Reshaping a minibinder against a sigma factor

The target, a sigma-70 family RNA polymerase sigma factor from a Planctomycetota bacterium, or possibly one domain of it: MREPDLNSSQAIPPSQKRDSFPATQRGWLVAQLAQGSAGVSRINAYVMETYTEPLSNYVAGSSFRSLSTPKDLVSGFFASRLAQTAYFEKWIDSGLPLRRWLINGFLFFLQEEARRRKSERVDTLSGASSIEPIADAKSAGEEFDRVWAASMVRSAAGAARDRCIQEGFETHWDMFEKHFVGGASYADIAESFKVSGGQSASMVRTASIRFRQAVVDLLLKDGATEDELDDEIARLMRALRPA

The starting binder, a 94-residue minibinder: MKKKDDDEIEELIDDLFELLDEVMDALKKKHMSKKANHKVWRVLFILAKYAKFSDSGSEDEDEEEKEKRLKKILEKLKELLKELKELLKEEKKK

A model of the two together, with the target as the first chain:
Amino acid sequence: MREPDLNSSQAIPPSQKRDSFPATQRGWLVAQLAQGSAGVSRINAYVMETYTEPLSNYVAGSSFRSLSTPKDLVSGFFASRLAQTAYFEKWIDSGLPLRRWLINGFLFFLQEEARRRKSERVDTLSGASSIEPIADAKSAGEEFDRVWAASMVRSAAGAARDRCIQEGFETHWDMFEKHFVGGASYADIAESFKVSGGQSASMVRTASIRFRQAVVDLLLKDGATEDELDDEIARLMRALRPA
Amino acid sequence: MKKKDDDEIEELIDDLFELLDEVMDALKKKHMSKKANHKVWRVLFILAKYAKFSDSGSEDEDEEEKEKRLKKILEKLKELLKELKELLKEEKKK
């Protein structure tokens, strides 16, 4: 039995969690936890890098934005939760994707902060029942998902580019971006980079493999299982819906 | 003018994501070829670049040119998803 705190009240059935997410599919996080403080530091760095912006946008679009700045609220959430080694153990037991676990935990943190600040300032106490739910939670949740998805793909693209550079494929990456986003034909790329058309296609494919693997690696790092990857890729695409 | 262009863009986005849903239903069957898989990754990368592009919002580019590029990107994505849908249909017949 894990030590229950805020997250034990998030109302998600534990049985669904354990059946859906075998421990081996969360191997990176488990491996980091097994490495002690260095591993915990890497988990914390990943969470802060990946989730600061999505969580900030979530609270900025919610009724909780009046409590403090988004930056202060997210920083307070991280200070409260990331110091707890058991927090990520509870996440593993939950069976939720890390993004769902974090946004649920942040919601509970915000509700606690709202109650604490109301209790500290209000002379006429109407009680906890006067705490309003997040009025625009659906829109804020969609914005969180969009920013999260963009951050995941951006991080994957950065990692893939770094890997391409490390392996001597920096030009391959440049061609990949021109083809995938700019829509440049292989012939145009070949002319610009002074290679053959066949070479340009091969070089774009080399970079695209690194990008695809980087996306997969980050999804697995975020808690997806290999069986869930196609669904998670679809979820990334749906989340990136233009505003 | 902006409302009319927004309606056209919104319709393109709605069509695009309806098509995306159809593609995702086909993907649940776990029978995707390498060719189809490549197109899925192209769609993902373009969507993510578009999301970044929209956030950067260059002030040097006027609004009309931004909308033209957005429409081109959305039409390209729609084309790619149609090709992917057709590939997935042909693979099911085999």

The site is a largely helical face of the target, where nonpolar residues such as Val153, Phe180, Met237 and Leu240 lie among several arginines, with a tail running from Arg241 to Ala243. The binder lays its second helix across this face, while its first helix meets the target's last helix and tail. All structures and binding effects here are computed, not measured in a laboratory. Each mutant carries one change to the binder and is compared with the current lead, initially the starting design.

Does Ile46Arg leave the binder binding better or worse? Worse, by prediction, so the starting design stays. Ile46, on the second helix, rests against the target's Phe180. The arginine mutant cannot be placed reliably on the target, so its contacts are unknown, but a charged group plausibly suits this nonpolar spot poorly.

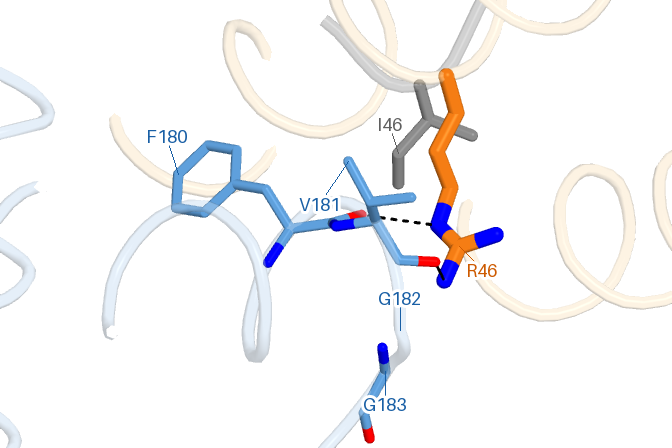
Ile46Arg near target Phe180 and Val181, with the old side chain gray, the new one orange and target residues blue, as in every close-up. Only one of the repeated predictions is pictured each time, with dashes for its possible hydrogen bonds; some don't hold up in repeat predictions, and the text doesn't count them.

Does Trp41Phe do anything to binding? Yes, it is predicted to strengthen it, and this mutant becomes the current lead. The second-helix tryptophan lies against the target's Arg212, Val215, Val216 and Ile233. Phenylalanine keeps them all and adds Phe211, suggesting that the smaller ring seats better. Other contacts shift too: binder Asn37 gains a hydrogen bond to target Arg212, for instance, while binder Ile13 leaves target Pro242.

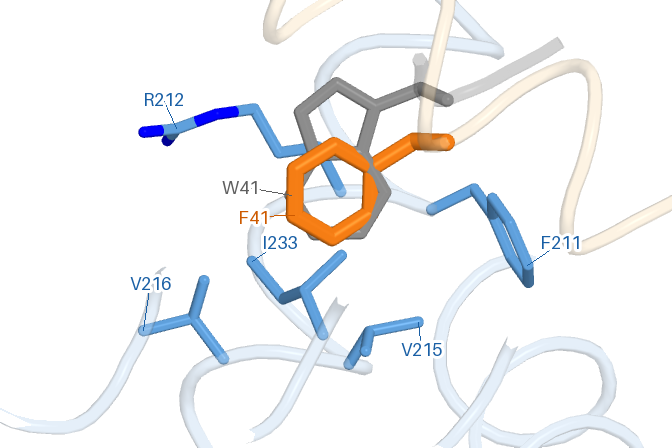
Trp41Phe with target Phe211, Arg212, Val215, Val216 and Ile233.

With Leu47Phe, does the binder become less sticky? Yes, far less in the prediction, and the change is dropped. Leu47, midway along the second helix, nestles against the target's Met237 and Leu240. Phenylalanine yields no trustworthy bound arrangement; its rigid ring may be too bulky for the space leucine fills.

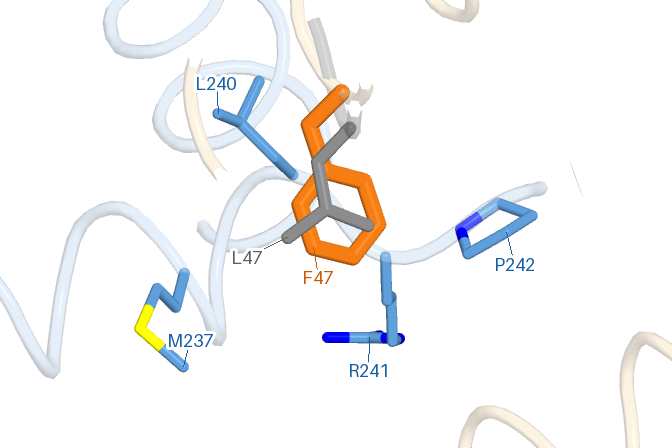
Leu47Phe with target Met237, Leu240, Arg241 and Pro242.

Is Arg42Glu expected to bind worse? No, better, and it joins Phe41 in the current lead. Both side chains at this second-helix position lean on the target's Phe180, but arginine also brings a positive charge close to target Arg205. Glutamate forms no salt bridge, so relief of that repulsion is the likely benefit.

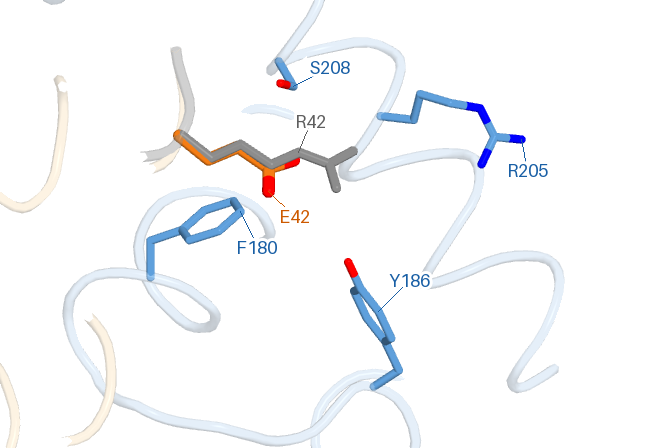
Arg42Glu with target Phe180, Tyr186, Arg205 and Ser208.

How does Glu42Gln affect recognition of the target? Predicted recognition is essentially the same, and Glu42 stays. Glutamine, similar in shape but uncharged, touches target Phe180 just as glutamate does. This suggests that shedding the positive charge matters here more than acquiring a negative one.

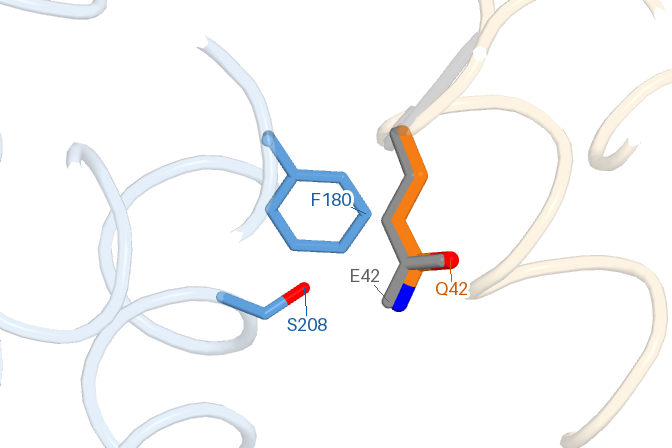
Glu42Gln with target Phe180 and Ser208.

Is binding better or worse with Leu44Ala? Neither; modelled binding is about equal, and Leu44 is kept. This second-helix leucine sits against the target's Leu236 and Met237, whereas alanine only grazes Val153 and Leu240. New contacts may compensate, including binder Val40 on target Ile233 and a hydrogen bond from binder Asn37 to target Asp230.

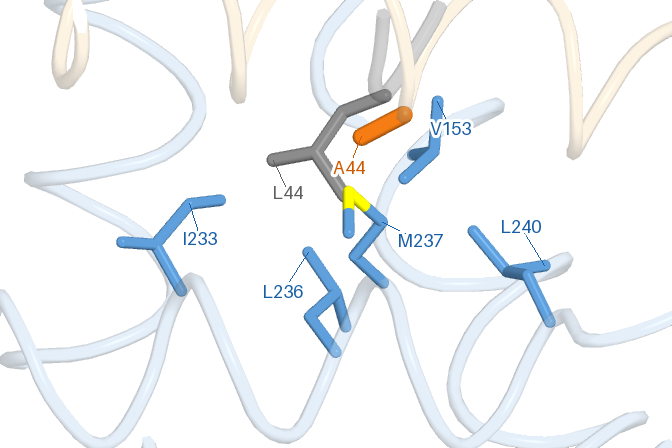
Leu44Ala with target Val153, Leu236, Met237 and Leu240.

Does Phe17Ala make any difference? Yes, it strengthens predicted binding and is carried into the current lead. On the first helix, Phe17 covers the target's Arg241 and Pro242; alanine keeps only Arg241. However, binder Ile13 now reaches target Pro242 and Ala243, and binder Met24 regains target Ala234. Removing the ring may let the helix settle more comfortably against the tail.

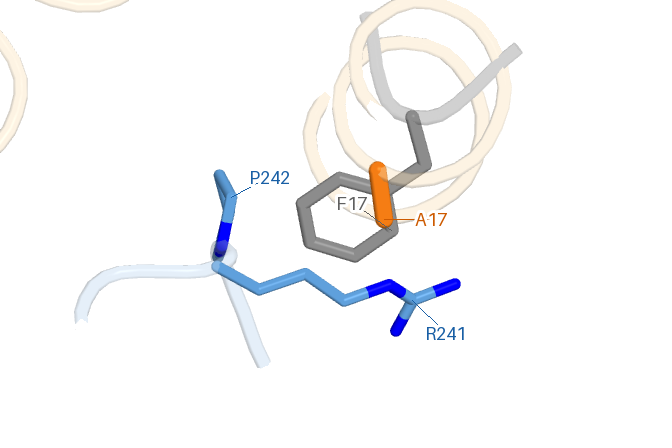
Phe17Ala with target Arg241 and Pro242.

Does Leu20Ile make the binder less sticky? Yes, according to the prediction, so Leu20 remains. This first-helix leucine contacts the target's Arg241. Isoleucine touches Pro242 as well, but binder Ala17 loses target Arg241 and binder Met24 loses target Ala234. Branching next to the backbone may nudge the helix out of its better position.

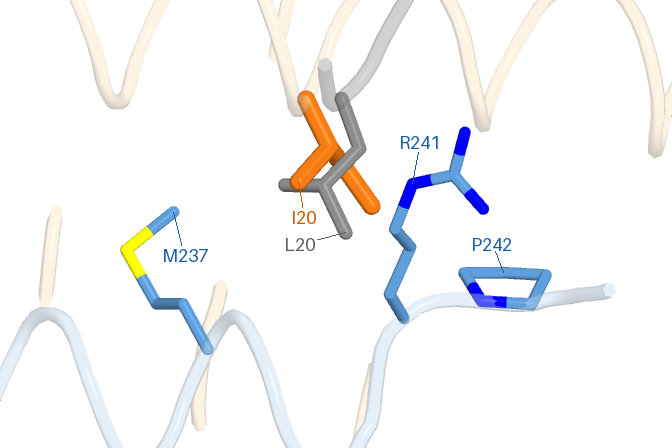
Leu20Ile with target Met237, Arg241 and Pro242.

Is Ala51Tyr going to bind worse? No, it is expected to bind about equally, and the current lead is unchanged. Late in the second helix, alanine just brushes the target's Arg146, Ala150 and Leu240. Tyrosine presses against all of them, so there appears to be room for a ring, though the contacts do not explain why it brings no gain.

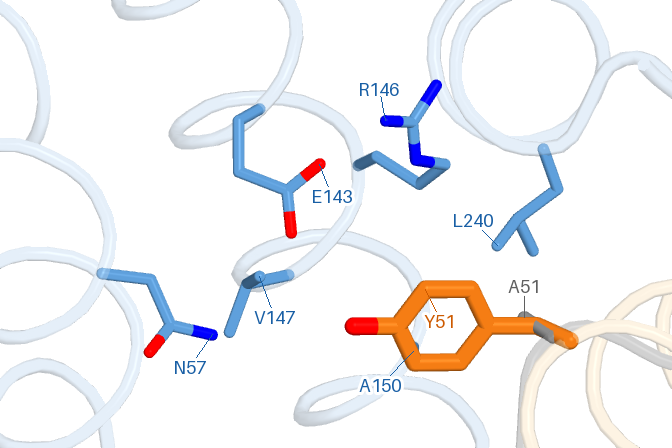
Ala51Tyr with target Arg146, Ala150 and Leu240.

What does His38Lys do to recognition? It looks essentially the same in the model, and His38 stays. Histidine, early in the second helix, rests on the target's Ile209. Lysine gives that up and puts a positive charge near target Arg205. Unlike at position 42, this has no evident cost, perhaps because the flexible lysine can turn toward water.

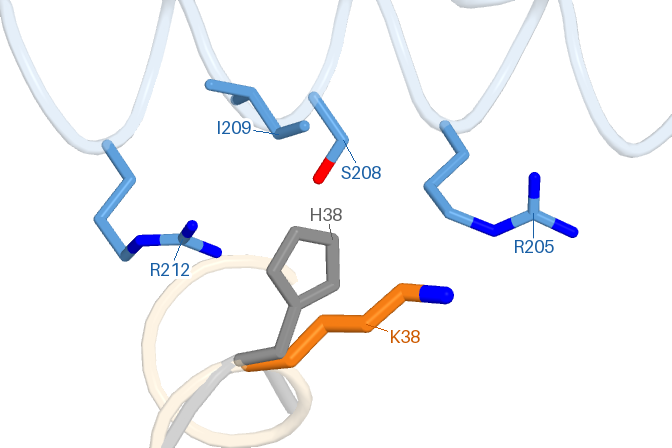
His38Lys with target Arg205, Ser208, Ile209 and Arg212.

Does Ile46Leu bind better or worse? Neither, by prediction, and Ile46 is retained. Leucine holds on to the target's Phe180 and adds Val181. Binder Val40 and Ile73 pick up target Met237 and Val181 respectively, while binder Ala17 loses target Arg241. Together with the arginine mutant, this suggests that nonpolar character matters more here than exact branching.

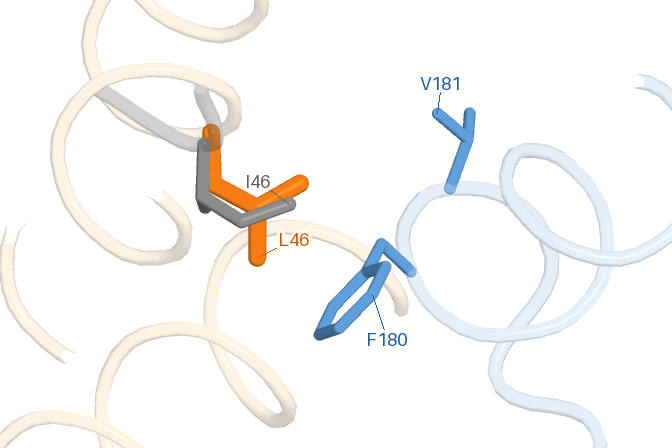
Ile46Leu with target Phe180 and Val181.

Does Ser54Arg affect binding at all? Not really; it is computed to be neutral and is not adopted. Ser54, toward the end of the second helix, has no lasting contact with the target. Arginine comes near the like-charged target Arg146, and binder His38 gains target Arg212. Water may screen the repulsion at this edge of the site.

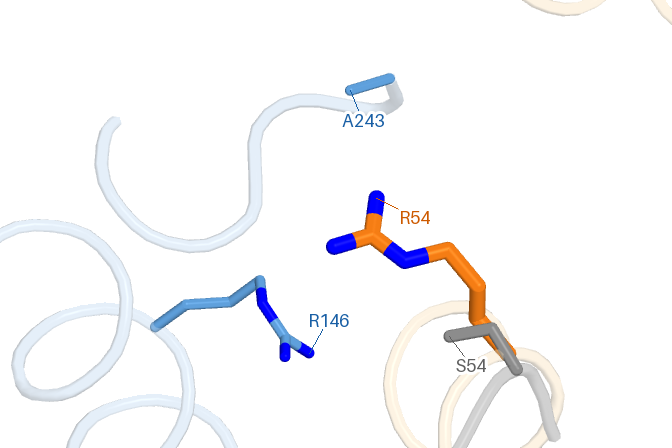
Ser54Arg with target Arg146 and Ala243.

Is the binder less sticky with Met32Pro? No, it is predicted to be equally sticky, and Met32 stays. In the loop between the first two helices, methionine merely skims the target's Asp230. Proline makes no consistent contact, and binder Asn37 loses its hydrogen bond to target Arg212, so neither interaction seems essential.

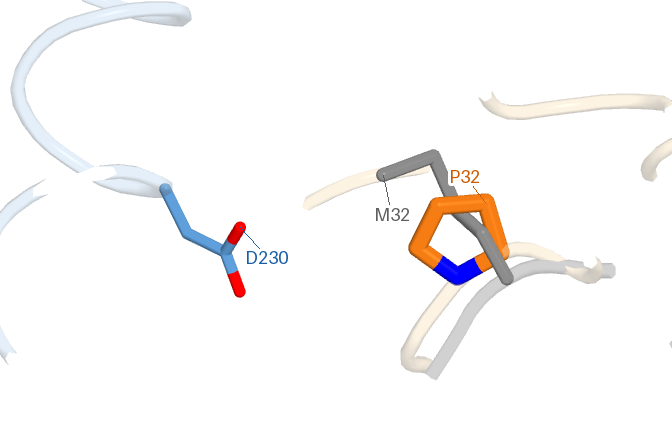
Met32Pro with target Asp230.

Will Met24Leu bind worse? No, about equally in the model, so Met24 is kept. This first-helix methionine lies on the target's Ala234 and Met237. Leucine preserves both and adds Arg238, while binder Leu20 reaches target Met237. Either medium-sized nonpolar side chain apparently serves.

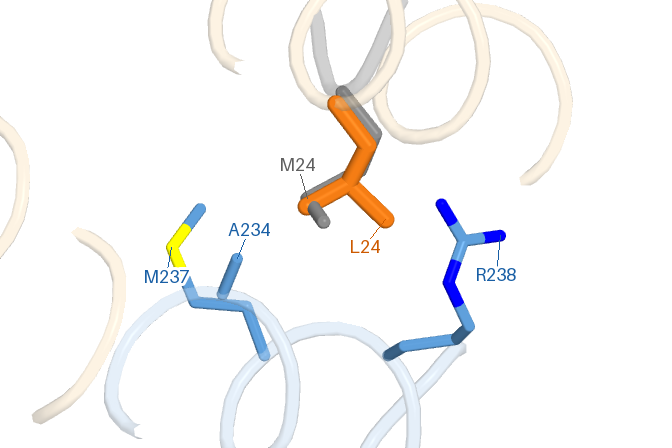
Met24Leu with target Ala234, Met237 and Arg238.

How well does Ala48Phe recognise the target? Essentially as well as the current lead, by prediction, and Ala48 remains. Alanine on the second helix touches the target's Val153; phenylalanine extends to Ala150 and Arg154 too. The ring seems to find room, unlike at neighbouring position 47, but the wider contact earns no advantage.

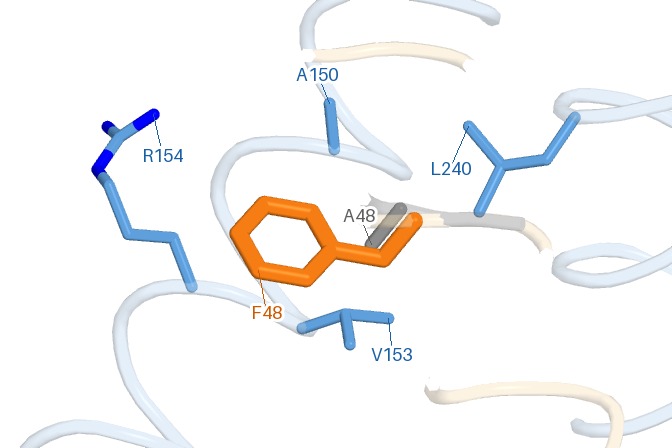
Ala48Phe with target Ala150, Val153, Arg154 and Leu240.

Does Ala51Ser leave binding better or worse? Neither; predicted binding is about equal, and Ala51 stays. Serine trades alanine's faint contacts for a hydrogen bond to the target's Arg146, and binder Val40 gains target Met237. Such a bond may only replace one to water. With tyrosine also neutral, position 51 appears permissive.

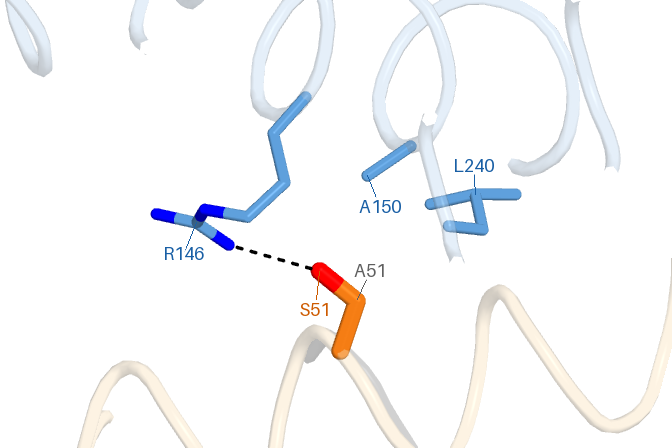
Ala51Ser with target Arg146, Ala150 and Leu240.

The best design overall combines Trp41Phe, Arg42Glu and Phe17Ala. It has a confidently modelled interface and is predicted to bind far better than the start: MKKKDDDEIEELIDDLAELLDEVMDALKKKHMSKKANHKVFEVLFILAKYAKFSDSGSEDEDEEEKEKRLKKILEKLKELLKELKELLKEEKKK

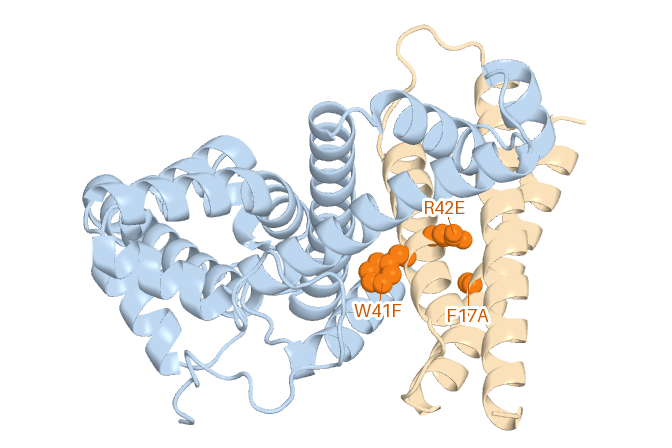
The final complex, with the target pale blue, the binder pale orange and side chains that differ from the start as orange spheres.

What does this target want from a binder? The predictions favor a nonpolar second helix with carefully sized side chains. They prefer phenylalanine to tryptophan at binder position 41, against target Phe211, Val215 and Ile233, and leucine at 47, against target Met237 and Leu240. Beside target Phe180, they accept isoleucine or leucine at 46 and glutamate or glutamine at 42. Binder Phe45 spans target Phe176, Phe180, Val181 and Phe211, and binder Asp21 and Asp55 form salt bridges with target Arg241 and Arg146, though these positions are untested.

On the binder's first helix, which runs along the target's last helix and tail, the predictions favor small alanine at 17, leucine at 20, and methionine or leucine at 24. Binder positions 32, 38, 44, 48, 51 and 54 tolerate the changes tried, and extra contacts alone do not ensure better predicted binding. The choices to avoid are arginine at 42 or 46, isoleucine at 20, phenylalanine at 17 and, above all, phenylalanine at 47.